# Shaping a minibinder for a bacterial nucleotidyltransferase domain

A phenylalanine stands out on a helix of the target, a bacterial polymerase beta nucleotidyltransferase domain-containing protein, at a site that also includes several aspartates. The starting minibinder has 83 residues and meets this site with its first two helices. All structures and outcomes here come from computation, and none is measured.

Target sequence: MDIGLSLKQLNRIIEALEQFENIKKAIVFGSRAKGNHKNGSDIDIAVIAEELDFRKICQIGSRLDDLDLPYKVDIVDYNAISNKELKEHIDRVGISLFTRIDTKI

Starting binder: SRRRRRRRVRMMIELLLKNGIFSIDIDDPDFAEIILKMVEFIEEFAEDEEFIDMLADMKQDIEDADDNEEIVEILKDYWNELN

Structure prediction before any mutation:
């Protein structure tokens, strides 16, 4: 898993995302997932979540911005993506950060 | 700080533009209303005259658009202006 982040940075991102109970999965995509990112490239994260709206997207973005990472982190709603080629890219090359286990079982 | 708040408003605008261009279902009959609610949400945080004016202009342009494809083109124009 070589997405250009230290283990510490990666863990901080995962911990921040896990605070949002409605996020079921988070996936890194784009240049960092393909291994061809440039210095300072954004970190593109697709989230799979129940009842995701723009207020929640901004809350997620603000929480990640508070980490003061040297990169911007962009958040997209996986289920709202209208570009099928982008969605297929994420499915094929995306790197899962975490998948929430249904604790009701 | 004021600098951090300004950075967050710019981040919110960028999230709106990316989600409207790539993520929100363009066939949703409420597409325009969804985008306008995002603009209004960001307006609550904007303190800089440049962002206040941009958000007001964006809202007017969206309200004047004839269909959702035109709204997407409007969003792309603002994205290019911001970047």
């Amino acid at each position: 898993m070589d997405i250009g982040l230290s283990l510490k940075q990666l863990n901080r991102i995962i911990e921040a995302l896990e605070q949002f109970e409605n996020i079921k999965k988070a996936i890194v995509f784009g240049s960092r997932a393909k291994g061809n990112h440039k210095n300072g490239s954004d970190i593109d994260i697709a989230v799979i979540a129940e009842e995701l709206d723009f207020r929640k997207i901004c809350q997620i973005g603000s929480r990640l911005d508070d980490l003061d990472l040297p990169y911007k982190v962009d958040i997209v709603d996986y289920n709202a993506i209208s570009n099928k080629e982008l969605k297929e890219h994420i499915d094929r090359v995306g790197i899962s950060l975490f998948t929430r286990i249904d604790t009701k079982i | 700080s004021r600098r951090r708040r300004r950075r967050r408003v710019r981040m919110m605008i960028e999230l709106l533009l990316k989600n409207g261009i790539f993520s929100i279902d363009i066939d949703d009959p409420d597409f325009a209303e969804i985008i306008l609610k995002m603009v209004e949400f960001i307006e609550e945080f904007a303190e800089d005259e440049e962002f206040i004016d941009m958000l007001a202009d964006m809202k007017q342009d969206i309200e004047d658009a004839d269909d959702n494809e035109e709204i997407v083109e409007i969003l792309k124009d603002y994205w290019n202006e911001l970047n």

Replacements always refer to the binder, and each variant is built on, and compared with, the best design so far.

## The face of helix 1

The first variant combines R7Q, E14I, L16V and F41Y. Arg7 and Glu14 form salt bridges with target Asp65 and Lys72, Leu16 grazes target Phe54, and Phe41 rests on target Phe54, Arg55 and Cys58. Predicted binding is far weaker than at the start. Val16 and Tyr41 both pack against the target, but both salt bridges vanish, a plausible cause.

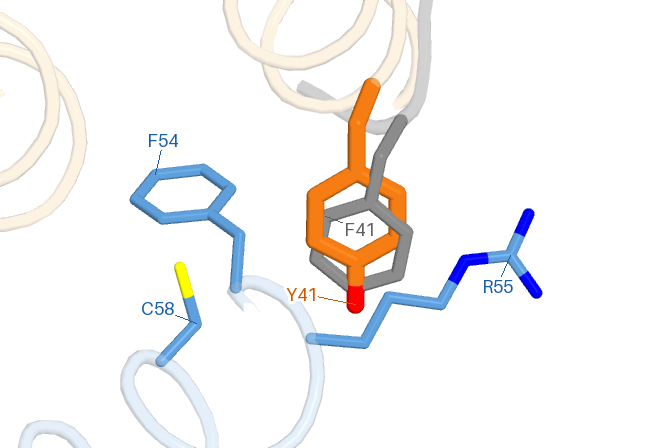
F41Y beside target Phe54, Arg55 and Cys58, with the old side chain gray, the new one orange and the target's residues blue. Here and below, any dashes link polar atoms that lie close in one sampled model; the text counts only contacts that most of the models share.

Next come F22W, S23Q and D25I. Phe22 brushes target Asn83, Ser23 brushes target Val76, Ile81 and Ser82, and Asp25 has no lasting contact. Together they make for a worse predicted binder. Gln23 hydrogen-bonds to target Ser82, but the binder shifts and its Lys18 loses a salt bridge to target Asp42, which may outweigh that gain.

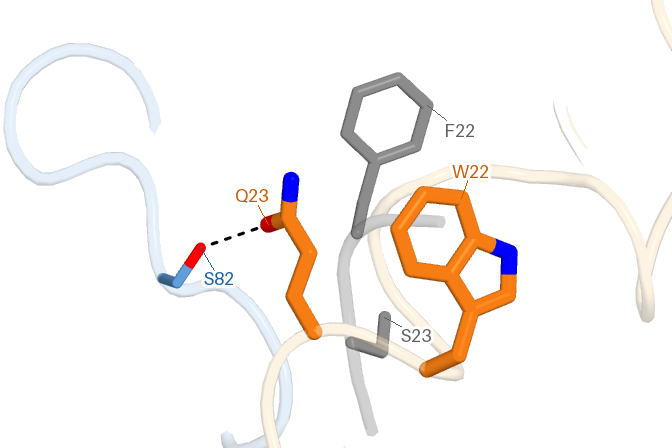
S23Q and F22W near target Ser82, with the old binder laid onto the new pose.

L15W, K18V and S23D alter Leu15, which lies against target Phe54, Ile57 and Cys58; Lys18, which pairs with target Asp42 and Asp74; and the lightly engaged Ser23. This variant's computed binding is far weaker, and no reliable complex emerges. Tryptophan may crowd the hydrophobic patch, while valine cannot pair with aspartates.

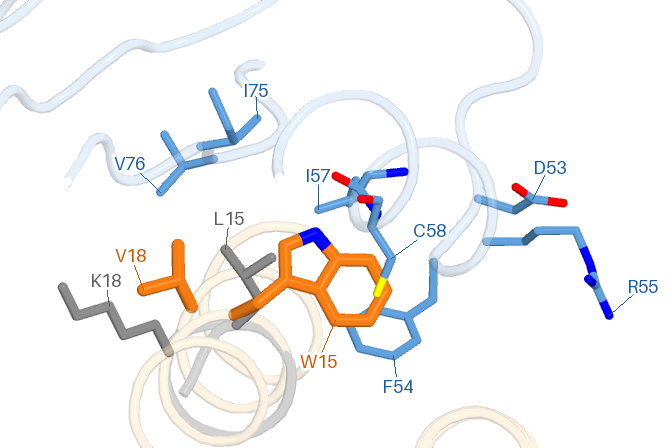
L15W and K18V laid onto the earlier pose, near target Phe54, Ile57, Cys58 and Ile75.

F22P alone replaces the ring that brushes target Asn83. It is expected to raise affinity and is carried forward. Proline makes no steady contact here, but the binder shifts, bringing Arg8 and Met11 against target Asp65, and Met12 against target Ser62. Proline restricts the backbone, so it may act indirectly, by reseating helix 1.

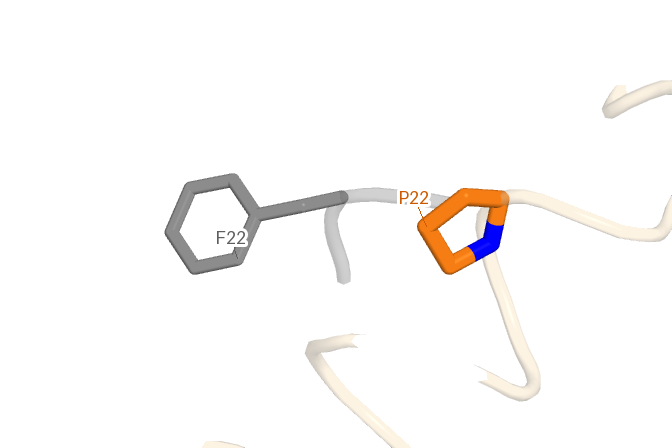
F22P, with the old binder laid onto the new pose.

E14R reverses the charge of Glu14, which pairs with target Lys72 but lies near target Asp74. One would expect this variant to bind about as tightly as the best design so far, and it is not kept. Arg14 pairs with Asp74 instead, apparently an even trade.

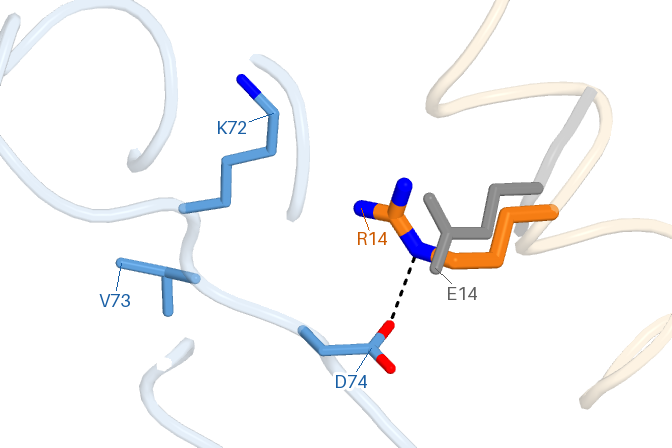
E14R beside target Lys72, Val73 and Asp74.

L16F enlarges Leu16, which now rests on target Phe54. The modelled bond with the target is weaker. Phe16 still touches Phe54, but binder Arg8 loses its hydrogen bond to target Ser62, suggesting that the extra bulk nudges the helix.

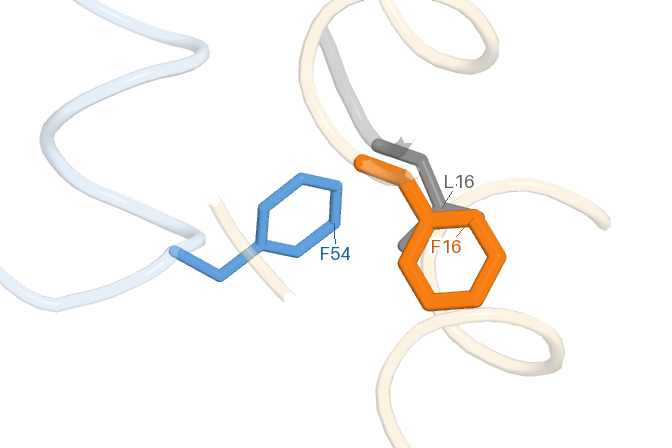
L16F against target Phe54.

## Charged and polar contacts of helices 1 and 2

R8H, M38F, E44H and F45S arrive together. Arg8 pairs with target Asp65 and Asp66, and Glu44 with target Arg55; Met38 rests on target Phe54, and Phe45 on target Cys58, Gln59 and Ser62. The set makes for a much worse predicted binder, with no trustworthy placement. Histidine is short and mostly neutral, and serine covers little surface, so both charge pairing and packing probably suffer.

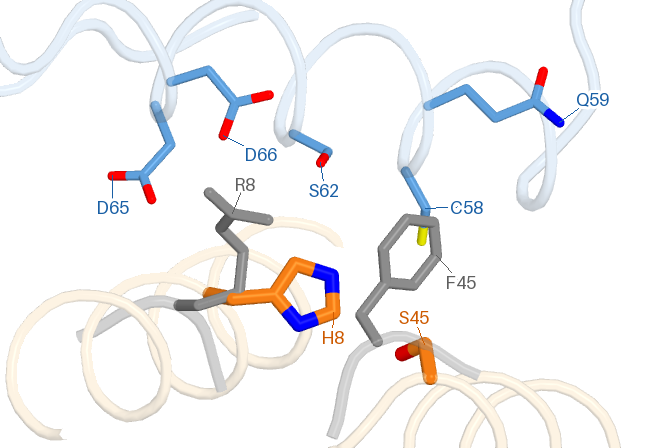
R8H and F45S laid onto the earlier pose, near target Cys58, Gln59, Ser62, Asp65 and Asp66.

R7L, K18Q and N19D change Arg7, paired with target Asp65 and Asp68; Lys18, paired with target Asp74; and Asn19, hydrogen-bonded to the backbone of target Ile75 and Asp77. Computed binding is far weaker, and the position of the binder is uncertain. All three replacements make it less positive, which likely suits this acidic surface poorly.

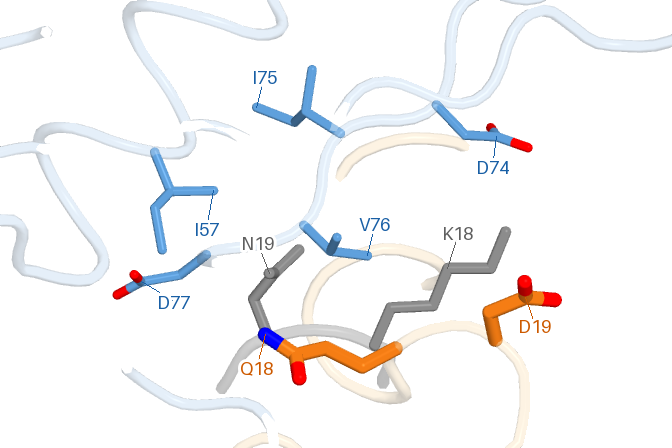
N19D and K18Q laid onto the earlier pose, near target Asp74, Ile75 and Asp77.

E14R returns with D30K, I62V and Y78H. Of the old residues, only Glu14 steadily engages the target, through Lys72. The combination is expected to raise affinity, and all four replacements are kept. Arg14 packs and pairs with target Asp74, despite the like charge of Lys72, while the others remain out of contact. Since E14R alone makes little difference, the contacts do not explain the gain.

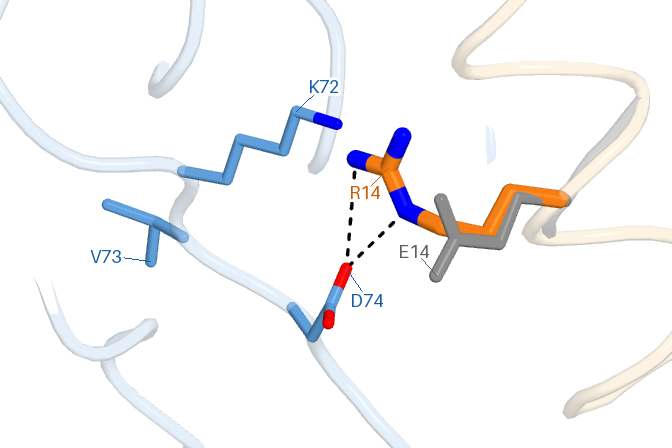
E14R near target Lys72, Val73 and Asp74.

R4W, R8E, R14N and E44D alter residues that form salt bridges: Arg4 with target Asp68, Arg8 with target Asp65 and Asp66, Arg14 with target Asp74, and Glu44 with target Arg55. One would expect this variant to bind far more weakly, and no convincing complex is found. Stripping positive charge from helix 1 is the likely reason.

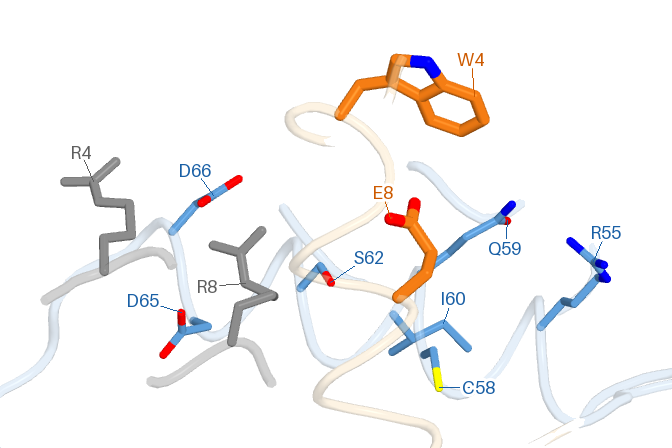
R8E and R4W laid onto the earlier pose, near target Ser62, Asp65 and Asp66.

R8E is then tested alone, replacing the arginine that rests on target Ser62 and pairs with Asp65 and Asp66. The predicted bond with the target is far weaker. Glu8 hydrogen-bonds to Ser62, but the salt bridges disappear and the binder shifts. A carboxylate facing these aspartates is presumably repelled.

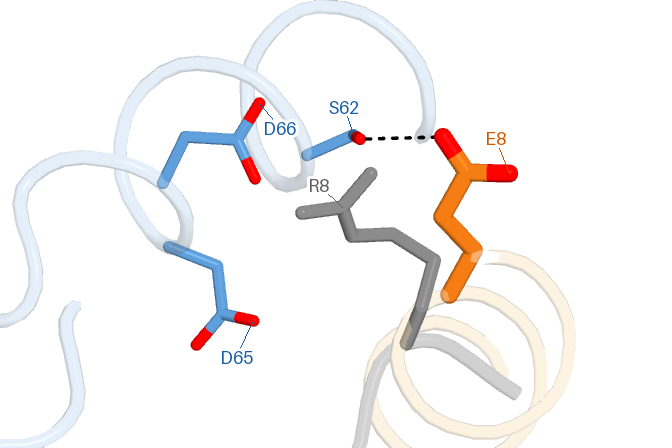
R8E beside target Ser62, Asp65 and Asp66.

E44G removes the helix 2 side chain that pairs with target Arg55. It makes for an essentially unchanged predicted binder and is not adopted. Glycine has no steady contact, so this salt bridge seems dispensable, perhaps because water competes well for such charges.

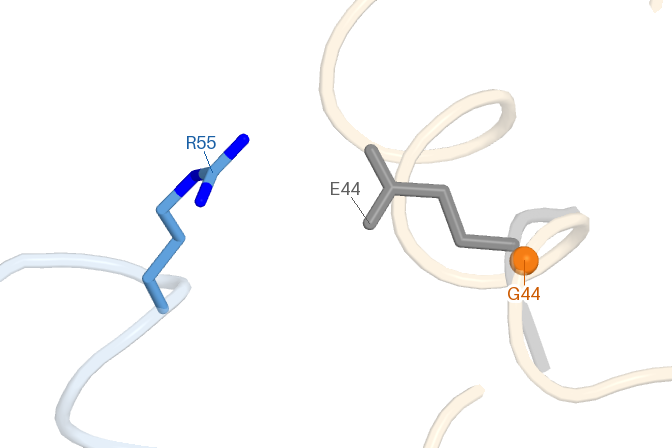
E44G near target Arg55.

R7T, M12F and R14A replace the arginines paired with target Asp65, Asp68 and Asp74, along with the methionine on target Cys58. This variant's computed binding is far weaker, with no dependable arrangement of the chains. Lost charge could be responsible, as could a rigid ring in place of flexible methionine.

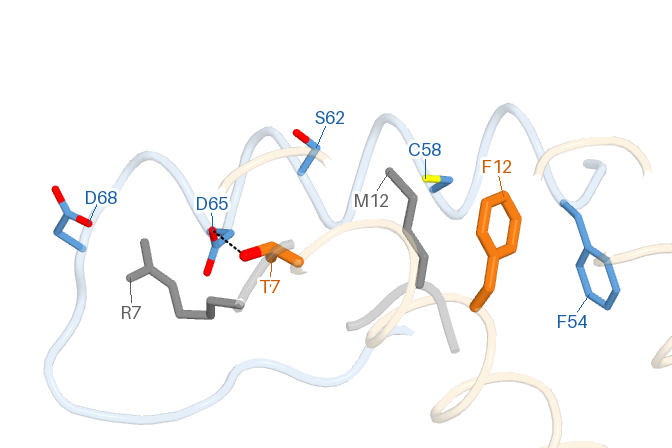
M12F and R7T near target Phe54, Cys58, Ser62, Asp65 and Asp68.

R8Y, R14N and I42T change the arginines facing target Asp65, Asp66 and Asp74, and an isoleucine on target Phe54. They are expected to lower affinity sharply, and the binder finds no clear seat. Neutral side chains cannot form the salt bridges, and polar threonine probably covers the ring less well.

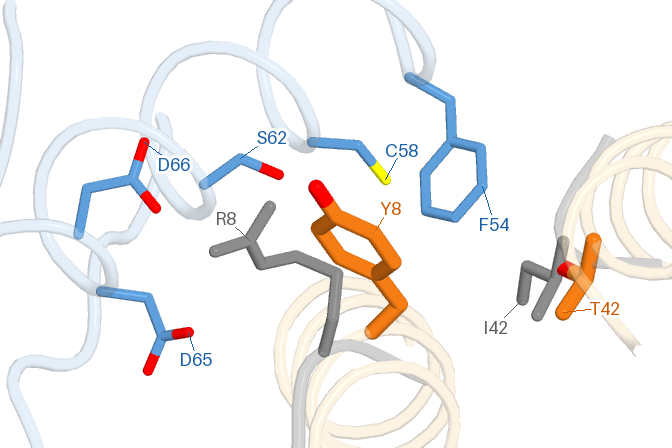
R8Y and I42T laid onto the earlier pose, near target Phe54, Ser62, Asp65 and Asp66.

R8K comes with E43Q and M54F. Arg8 contacts target Ser62, Asp65 and Asp66, whereas binder Glu43 and Met54 have no steady partners. One would expect this variant to bind more tightly, and it becomes the best design so far. Lys8 keeps the salt bridges and hydrogen-bonds to the side chain and backbone of Ser62, while Leu15 gains packing on target Phe54, Asp74 and Ile75. Lysine may fit more snugly, but its effect cannot be separated from those of the other replacements, which remain out of contact.

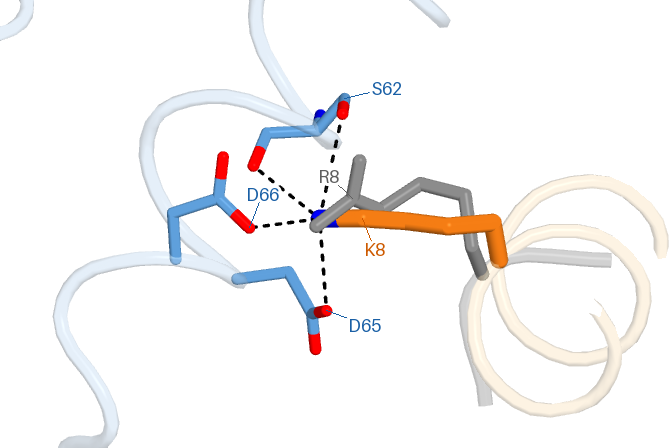
R8K beside target Ser62, Asp65 and Asp66.

## The periphery and the target's strand

E50K reverses a charge on helix 3 that has no lasting target contact. The modelled bond with the target is weaker. Lys50 also lacks a partner, yet Lys8 loses its links to target Asp65 and the Ser62 backbone. The contacts do not show how the effect travels, but added positive charge is not automatically useful.

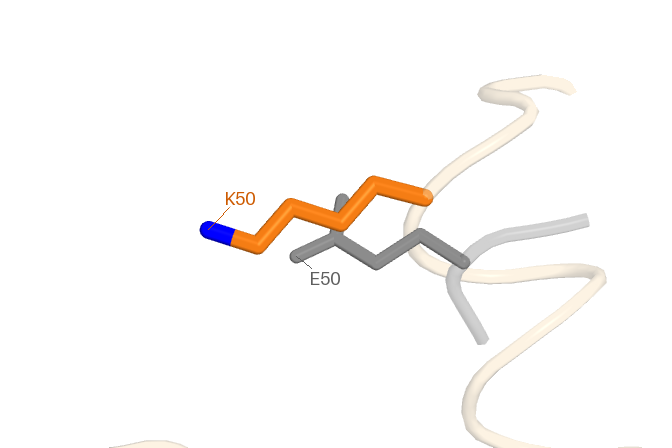
E50K, with no target residue close enough to be drawn.

R3A, R10L and E47Q likewise replace residues without steady target contacts. They make for a much worse predicted binder. The new side chains also stay clear, but Lys8 loses its pairing with target Asp65, and Leu15 its packing on target Phe54. The arginines may attract the acidic site from a distance, though the cause is unresolved.

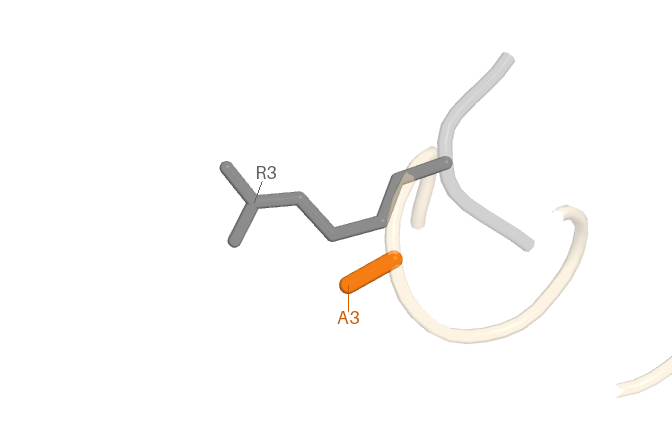
R3A, with no target residue close enough to be drawn.

N19F replaces the asparagine that hydrogen-bonds to the backbone of target Ile75 and Asp77. This variant's computed binding is far weaker. Phe19 packs on target Leu52, Asp53, Phe54, Ile57 and Asp77, but cannot make those hydrogen bonds. Broader packing apparently does not compensate for leaving the strand's polar backbone without its partner.

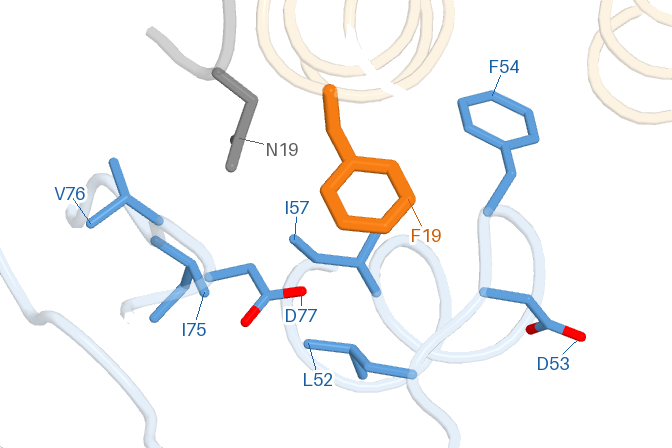
N19F among target Leu52, Asp53, Phe54, Ile57, Ile75 and Asp77.

## What the target asks of a binder

The best design overall carries R8K, E14R, F22P, D30K, E43Q, M54F, I62V and Y78H. It has a confidently modelled interface and is predicted to bind far better than the starting design.

Final binder: SRRRRRRKVRMMIRLLLKNGIPSIDIDDPKFAEIILKMVEFIQEFAEDEEFIDFLADMKQDVEDADDNEEIVEILKDHWNELN

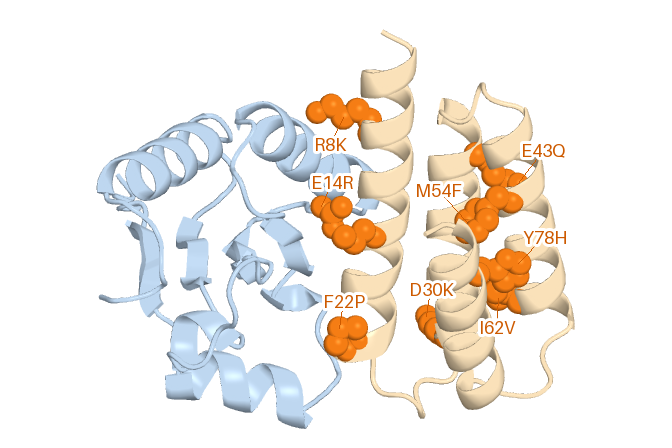
The final complex, with the target pale blue, the binder pale orange and side chains that differ from the start as orange spheres.

The predictions favor a helix with long, positive side chains at binder positions 4, 7, 8, 14 and 18, facing target Asp44, Asp65, Asp66 and Asp74. The evidence is clearest at position 8, while position 14 also tolerates glutamate. Hydrophobic binder residues at 11, 12, 15, 16, 38, 41 and 42 cover the target helix from Phe54 to Ser62, although most are not tested singly. Asparagine is favored at 19, to hydrogen-bond with the strand backbone, and proline at 22, where the final binder's backbone meets target Ser82 and Asn83. The salt bridge from binder Glu44 appears optional.

The predictions disfavor negative charge at position 8, phenylalanine at 16 or 19, and combinations that strip positive charge from helix 1, even where those side chains do not touch the target.